# Nanobody substitutions at the strand face of an Aquimarina protein

An asparagine sits among valine, isoleucine and phenylalanine side chains on the strands of the target, a BppU N-terminal domain-containing protein from Aquimarina. Variants of a nanobody (VHH) directed at this site were each compared with the baseline, the best design up to that point. All structures and outcomes are predictions from a structural model, and none was verified by measurement.

Target sequence: MKTFKMSANSEVKLNVKISTEALVGTNVKLDSKILKKSSTYNFSTNLGNSTDIVNKKLNVVTNCFVTDENIDPILENAVFKITLKDDENEQSYEGKKLKIDDEFFIVFTVVELVKN

Starting binder sequence: QVQLQESGGGLVQPGGSLRLSCAASGFTLYLHFMYWVRQAPEKGLEWVSTINLIDGKTYYKDSVKGRFTVSRDNAKNTLYLQMNSLKPEDAAQYYCARLLNDEETTLMTLYRGQGTQVTVSS

Here is the predicted structure of the unmutated complex.
């Protein structure tokens, strides 16, 4: 399980950067709560104060749609980076790719938010 | 305990129609991405459609675009796949699916139900 160790009483921010030729759609969830949906390749959102979100799991899921092209180089070259930042800490994570077929793959990142 | 139950499959002639249902329990359907996937015996798993149930935006595999439509009934926590103008190549076991995090392996997997069989023959 990937983790982010949060400073006390700090606002925690998420940035998502996506480099791919695929058409994308991203949902950001904290446990069962949807925080953001986006079809852009670079976006940010607030996760809330560290005191309110401790022990919650961040899920960033991106659906990637490929038409009329060879998916293999698109999948190989795709870079998905999320960055978590609070007052004292910053860490980046790379998304894990799940190829479904020749037109569709999913990229996901799961991070548990923990108290330091 | 997330559960997905597919139904509505059957035998249909080419050009016919079927409506598949996916009853969900253990989670709130309308707050997720949901997928329809299918598998024929001689083929691997094939993506059919994606729906973002937050805003209803839908995506379809090119070969089914214009023939298949995903819809939902939030009150019944149920997803539907309307399949029109069915072709022999559409014959497969059909599954609805969502991503689940496996706590033991820490991997996300495409969790699906038991599926429902669609057969297209003359």
């Amino acid at each position: 399980m990937k983790t982010f160790k949060m400073s006390a009483n700090s606002e925690v921010k998420l940035n998502v950067k996506i480099s791919t030729e695929a058409l994308v759609g991203t949902n950001v969830k904290l446990d069962s709560k949807i925080l953001k949906k986006s079809s852009t390749y670079n976006f940010s959102t607030n996760l809330g104060n560290s005191t309110d979100i401790v022990n919650k799991k961040l899920n960033v899921v991106t659906n990637c749609f490929v038409t009329d092209e060879n998916i293999d180089p698109i999948l190989e070259n795709a870079v998905f980076k999320i960055t978590l930042k609070d007052d004292e800490n910053e860490q980046s994570y790379e998304g894990k790719k799940l190829k479904i077929d020749d037109e569709f793959f999913i990229v996901f990142t799961v991070v548990e938010l923990v108290k330091n | 305990q997330v559960q997905l139950q597919e139904s509505g499959g059957g035998l249909v002639q080419p050009g016919g129609s079927l409506r598949l249902s996916c009853a969900a329990s253990g989670f709130t359907l309308y707050l997720h991405f949901m997928y329809w996937v299918r598998q024929a015996p001689e083929k691997g798993l094939e993506w059919v459609s994606t729906i973002n149930l937050i805003d209803g935006k839908t995506y379809y595999k090119d070969s089914v675009k214009g023939r298949f439509t995903v819809s939902r009934d939030n009150a019944k926590n149920t997803l539907y796949l309307q399949m029109n103008s069915l072709k022999p190549e559409d014959a497969a076991q059909y599954y609805c699916a969502r991503l689940l995090n496996d706590e033991e392996t820490t991997l996300m997997t495409l969790y699906r139900g038991q599926g429902t069989q669609v057969t297209v023959s003359s």

Numbering runs sequentially along each chain and follows no antibody scheme.

## CDR1 and CDR3 at the strands and the target's N terminus

The binder was changed by F33L in CDR1, and a large impairment of predicted binding followed. F33 had rested against target T26, N27, V61 and N63, whereas leucine reached only N27 and V61. The lost coverage probably outweighed a new contact between binder W47 and target I100.

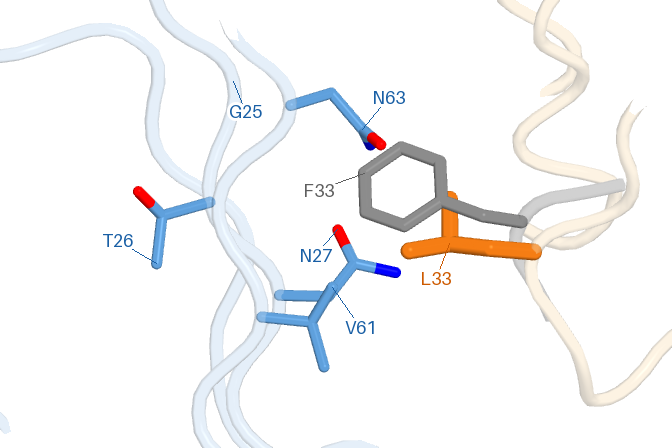
F33L beside target T26, N27, V61 and N63, with the old side chain gray, the new one orange and target residues blue. In every panel, a dashed line is a polar contact in that particular model; a bond that most other predictions lack is treated as absent in the text.

Predicted affinity with T106D, in CDR3, improved over the baseline, and the substitution was carried forward. Threonine had lain against target M1, while aspartate only grazed M1 and K2. These sparse contacts did not explain the gain, although an acid may suit the nearby positive charge.

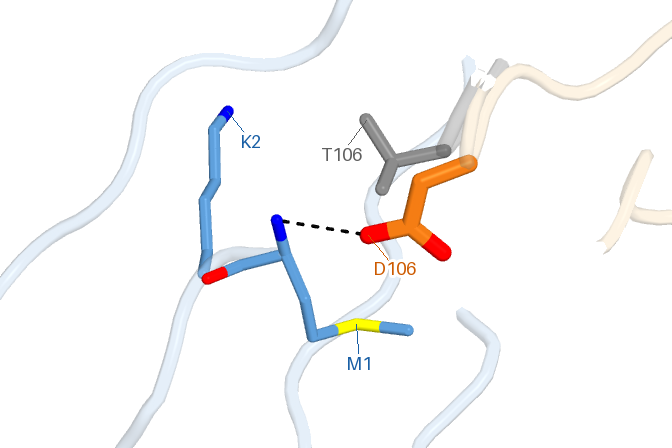
T106D with target M1 and K2.

In the model, F33N appeared to leave the binder better at binding the target, and it too was kept. Asparagine traded the ring's packing for a hydrogen bond to target N27, which lost its bond to binder N52. Binder L53 gained contacts with target N27 and I34 and a backbone hydrogen bond to K37. Unlike leucine, asparagine seemed to repay the loss of the ring with a polar bond and closer seating of CDR2.

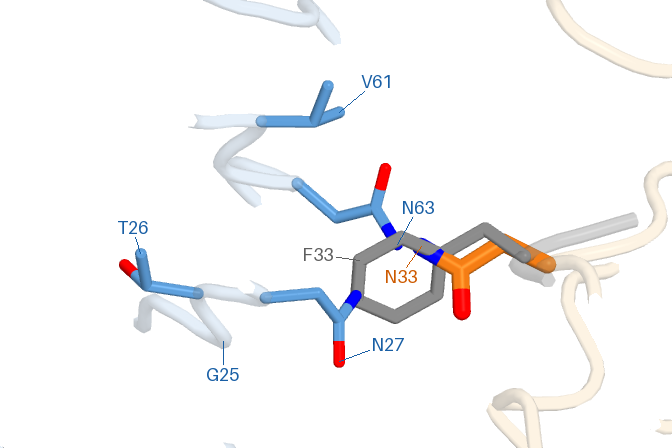
F33N with target T26, N27, V61 and N63.

The same position was changed by N33R, and computed binding was severely impaired. Where asparagine had bonded to target N27, arginine left the binder without a reliable placement. Its long, charged side chain may not fit there.

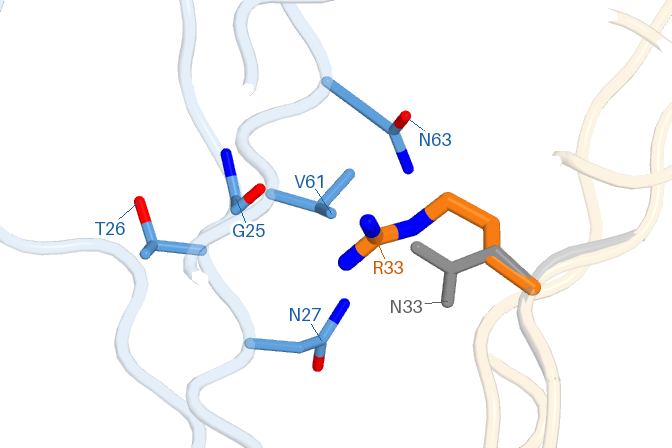
N33R laid onto the earlier design's pose, near target T26, N27, V61 and N63.

For Y35I, also in CDR1, expected affinity declined steeply from the baseline. Y35 had hydrogen-bonded to target N63, the asparagine amid the hydrophobic residues, and pressed against N63, F104 and I106. The variant could not be positioned with confidence, plausibly because isoleucine has neither the hydroxyl nor the reach of tyrosine.

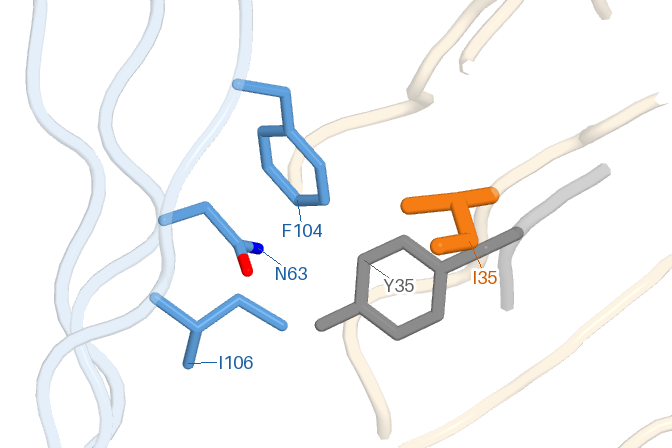
Y35I with target N63, F104 and I106.

## CDR2 and CDR3 at the edges of the site

As modelled, I54G in CDR2 left the binder about as good at binding as before, and I54 was retained. Glycine gave up the packing against target I34 and merely brushed I34 and K37. Elsewhere, binder D106 gained a salt bridge to target K96, while binder D62 lost a backbone hydrogen bond to target E103. These and other shifts may have offset one another.

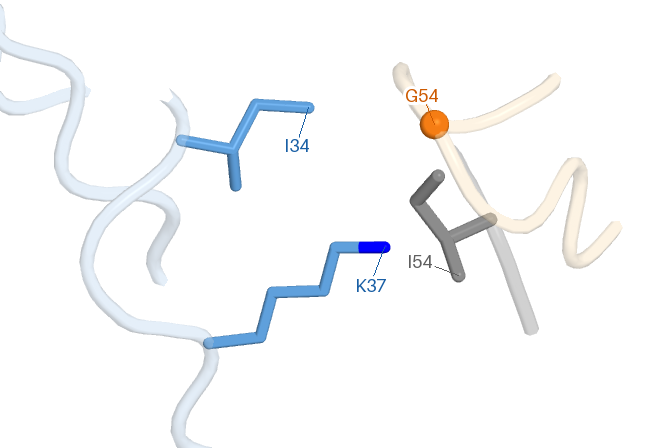
I54G with target I34 and K37.

CDR3 was changed by D106Y, with essentially no net effect on predicted binding, so D106 stayed. In this baseline, aspartate lay against target M1. Tyrosine also reached target K57, V110 and E112 and hydrogen-bonded to E112, perhaps just enough to make up for the lost charge.

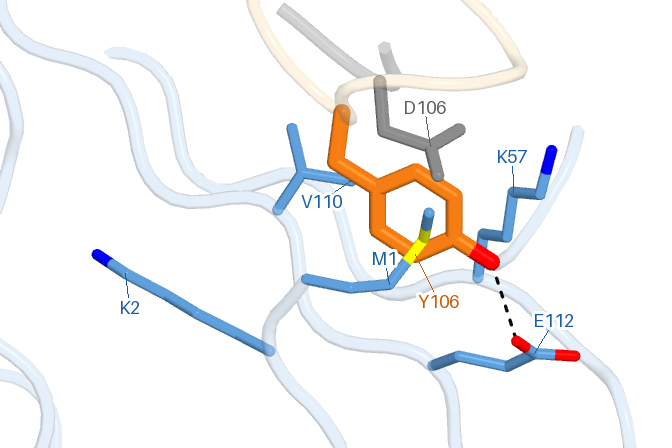
D106Y with target M1, K2, K57, V110 and E112.

Computed affinity with D106F declined from the baseline. Phenylalanine contacted only target M1, as aspartate had, although binder W47 gained a contact with target I100. Set beside tyrosine, this suggested that a ring without a polar group could not replace the acid.

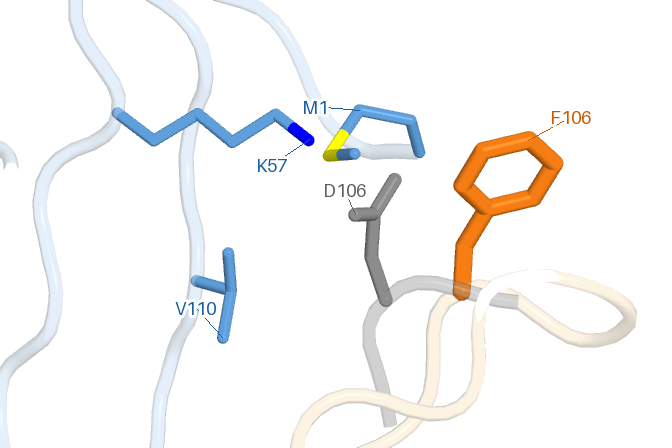
D106F with target M1, K57 and V110.

In the model, N101Y in CDR3 appeared to make the binder better at binding, and it joined the baseline. Asparagine had made no stable target contact, whereas tyrosine settled against target M1 and V110. Binder E103 also reached M1, while binder D106 left it and gained a salt bridge to target K2 and a backbone hydrogen bond to K96. The ring probably both covered nonpolar surface and helped to position the loop.

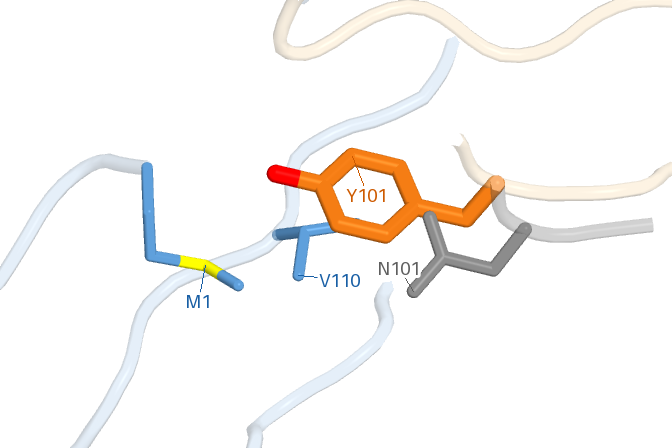
N101Y with target M1 and V110.

## The hydrophobic strand surface

The binder was changed by M108K in CDR3, and a large impairment of modelled binding followed. Methionine had contacted target V61 and F108. Lysine kept only V61, and the bond from binder N33 to target N27 disappeared. Placing a charge against this nonpolar patch was probably costly.

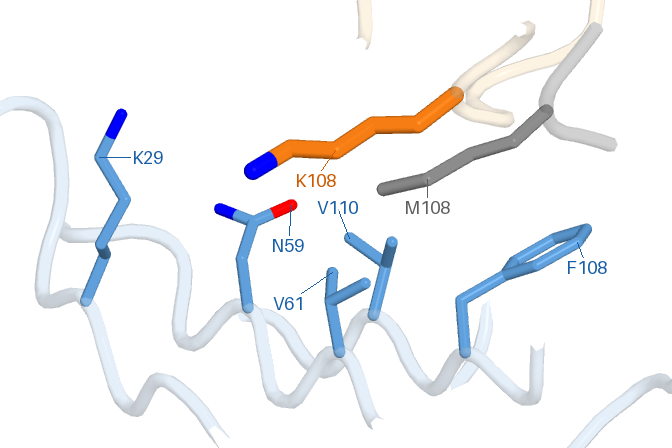
M108K with target K29, N59, V61, F108 and V110.

Predicted affinity with Y35R fell far below the baseline. Tyrosine's contacts with target N63, F104 and I106 gave way to an uncertain binding arrangement. Arginine can donate hydrogen bonds but, like isoleucine, lacks the aromatic ring that appeared to suit this spot.

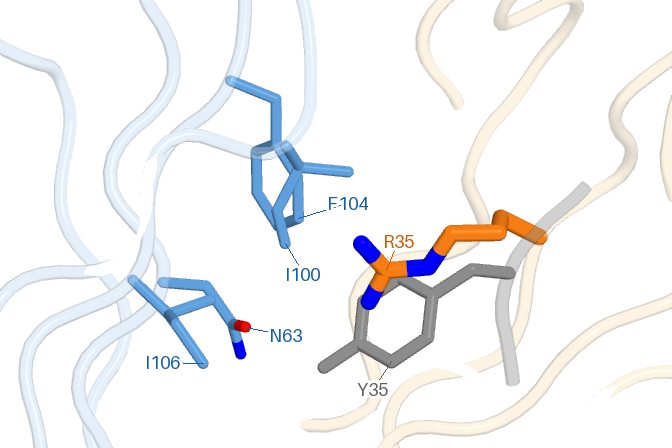
Y35R with target N63, I100, F104 and I106.

As computed, L99I in CDR3 left the binder much worse at binding the target. Leucine had spanned target V61 and I106, but isoleucine touched only I106. Binder M108 also lost target V61, and binder D106 lost its salt bridge to target K2. Moving the side-chain branch toward the backbone apparently disturbed the fit of the wider loop.

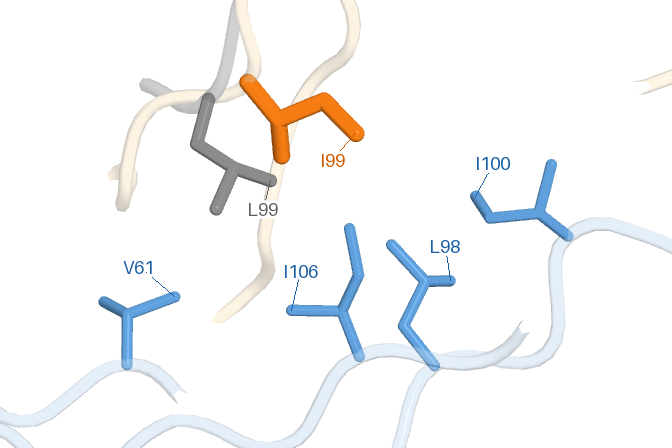
L99I with target V61, L98, I100 and I106.

## Loop contacts across the strands and flanking lysines

CDR3 was changed by D106S, and expected binding was greatly impaired. Aspartate now formed salt bridges with target K2 and K96, along with the backbone hydrogen bond to K96. Serine scarcely reached target M1 and K96, and binder M108 lost target V61. A small neutral side chain seemed to supply neither the charge of aspartate nor the added surface of tyrosine.

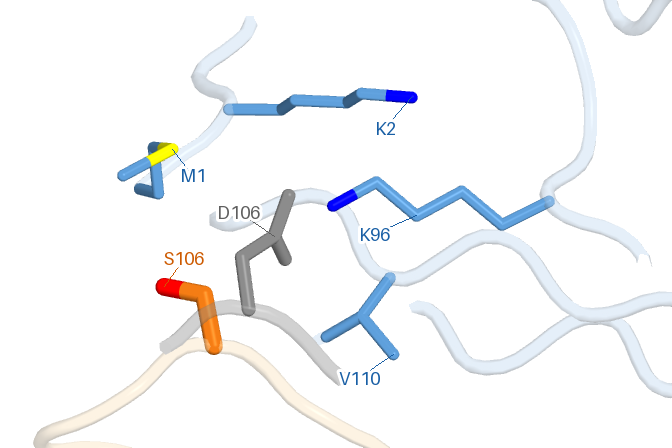
D106S with target M1, K2, K96 and V110.

For L110G in CDR3, modelled affinity declined sharply from the baseline. Leucine had rested on target I100, and no dependable complex emerged with glycine. Lost hydrophobic contact, a more flexible backbone or both may have been responsible.

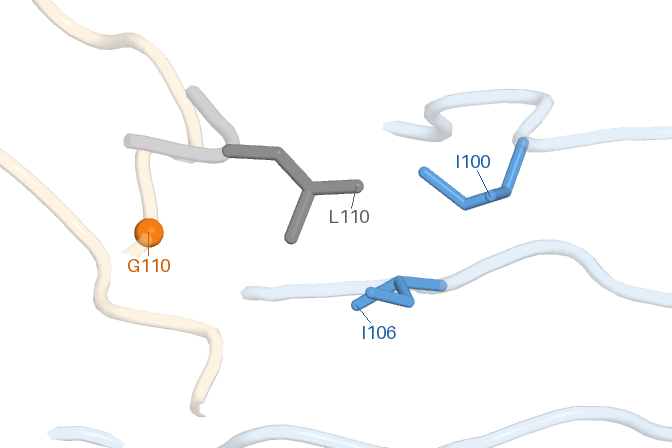
L110G with target I100 and I106.

In the model, L53Q in CDR2 appeared to leave the binder worse at binding. Glutamine still lay against target N27 and I34 and added a hydrogen bond to N27, but it lost leucine's packing and backbone hydrogen bond with K37. New contacts from binder D55 to target K37 and from binder D106 to target M1 apparently did not compensate.

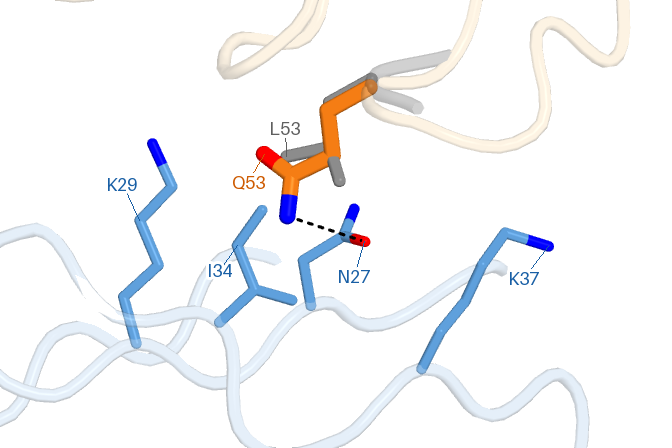
L53Q with target N27, K29, I34 and K37.

The binder was changed by M108W, and predicted binding suffered heavily. Methionine had fitted against target V61 and F108, whereas the variant had no trustworthy placement. Taken with the lysine result, this suggested that the position tolerated rigid bulk as poorly as positive charge.

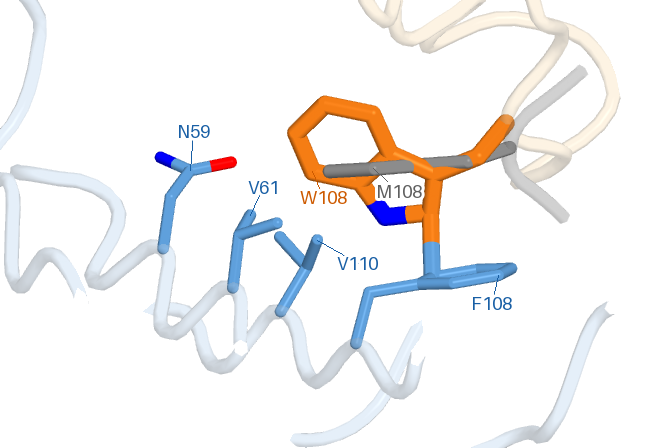
M108W with target N59, V61, F108 and V110.

Computed affinity with Y101W dropped far below the baseline. Tryptophan kept tyrosine's contacts with target M1 and V110 and added K57, and CDR2 gained contacts as well. However, binder L99 lost target V61, and binder D106 lost its salt bridge to target K2. The larger ring may have displaced interactions worth more than those it added.

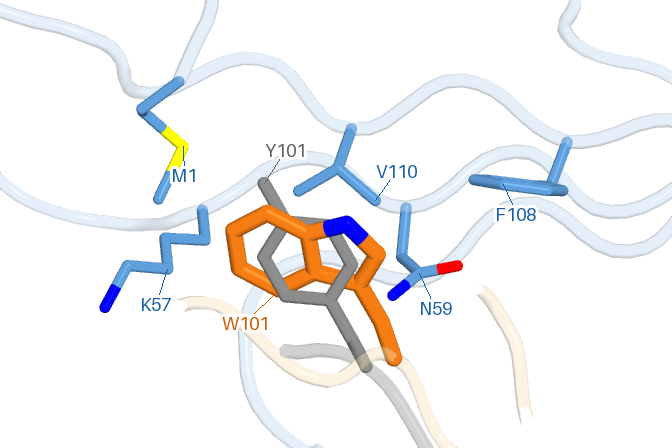
Y101W with target M1, K57, N59, F108 and V110.

## The whole interface

The best design combined T106D, F33N and N101Y, and it was predicted to bind far better than the starting binder.

Final binder sequence: QVQLQESGGGLVQPGGSLRLSCAASGFTLYLHNMYWVRQAPEKGLEWVSTINLIDGKTYYKDSVKGRFTVSRDNAKNTLYLQMNSLKPEDAAQYYCARLLYDEETDLMTLYRGQGTQVTVSS

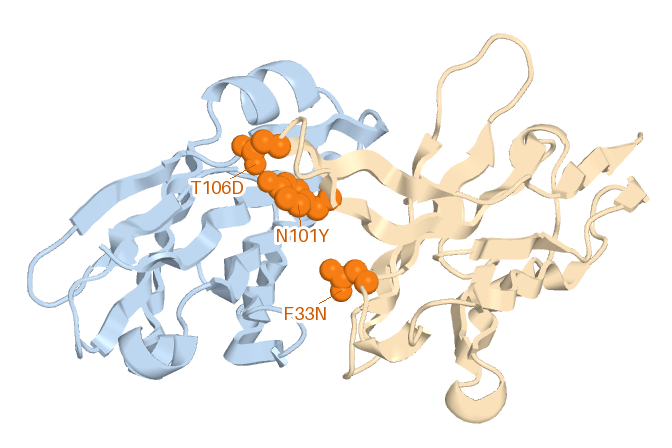
The final complex, with the target pale blue, the binder pale orange and the side chains that differ from the start as orange spheres.

The final interface was modelled with confidence. It included contacts that no substitution tested directly: binder W47 lay against target F65, E103 and F104, binder K61 formed salt bridges with target D101 and E103, and binder D55 paired with target K37.

On the strands, the predictions favored closely fitted side chains: tyrosine at binder position 35 for target N63, F104 and I106, leucine at 99 for V61 and I106, methionine at 108 for V61 and F108, and leucine at 110 for I100. Around these, they favored a small amide at binder position 33 for target N27, leucine at 53 for N27, I34 and K37, tyrosine at 101 for M1 and V110, and aspartate at 106 for K2 and K96. Binder position 54 tolerated glycine, and tyrosine matched aspartate at 106 before Y101 was present.

The predictions disfavored positive charge at binder positions 33, 35 and 108, tryptophan at 101 and 108, and serine or phenylalanine at 106. They also weighed against giving up packing at 33, 35, 53, 99 or 110 without adequate compensation, even through a change as modest as leucine to isoleucine.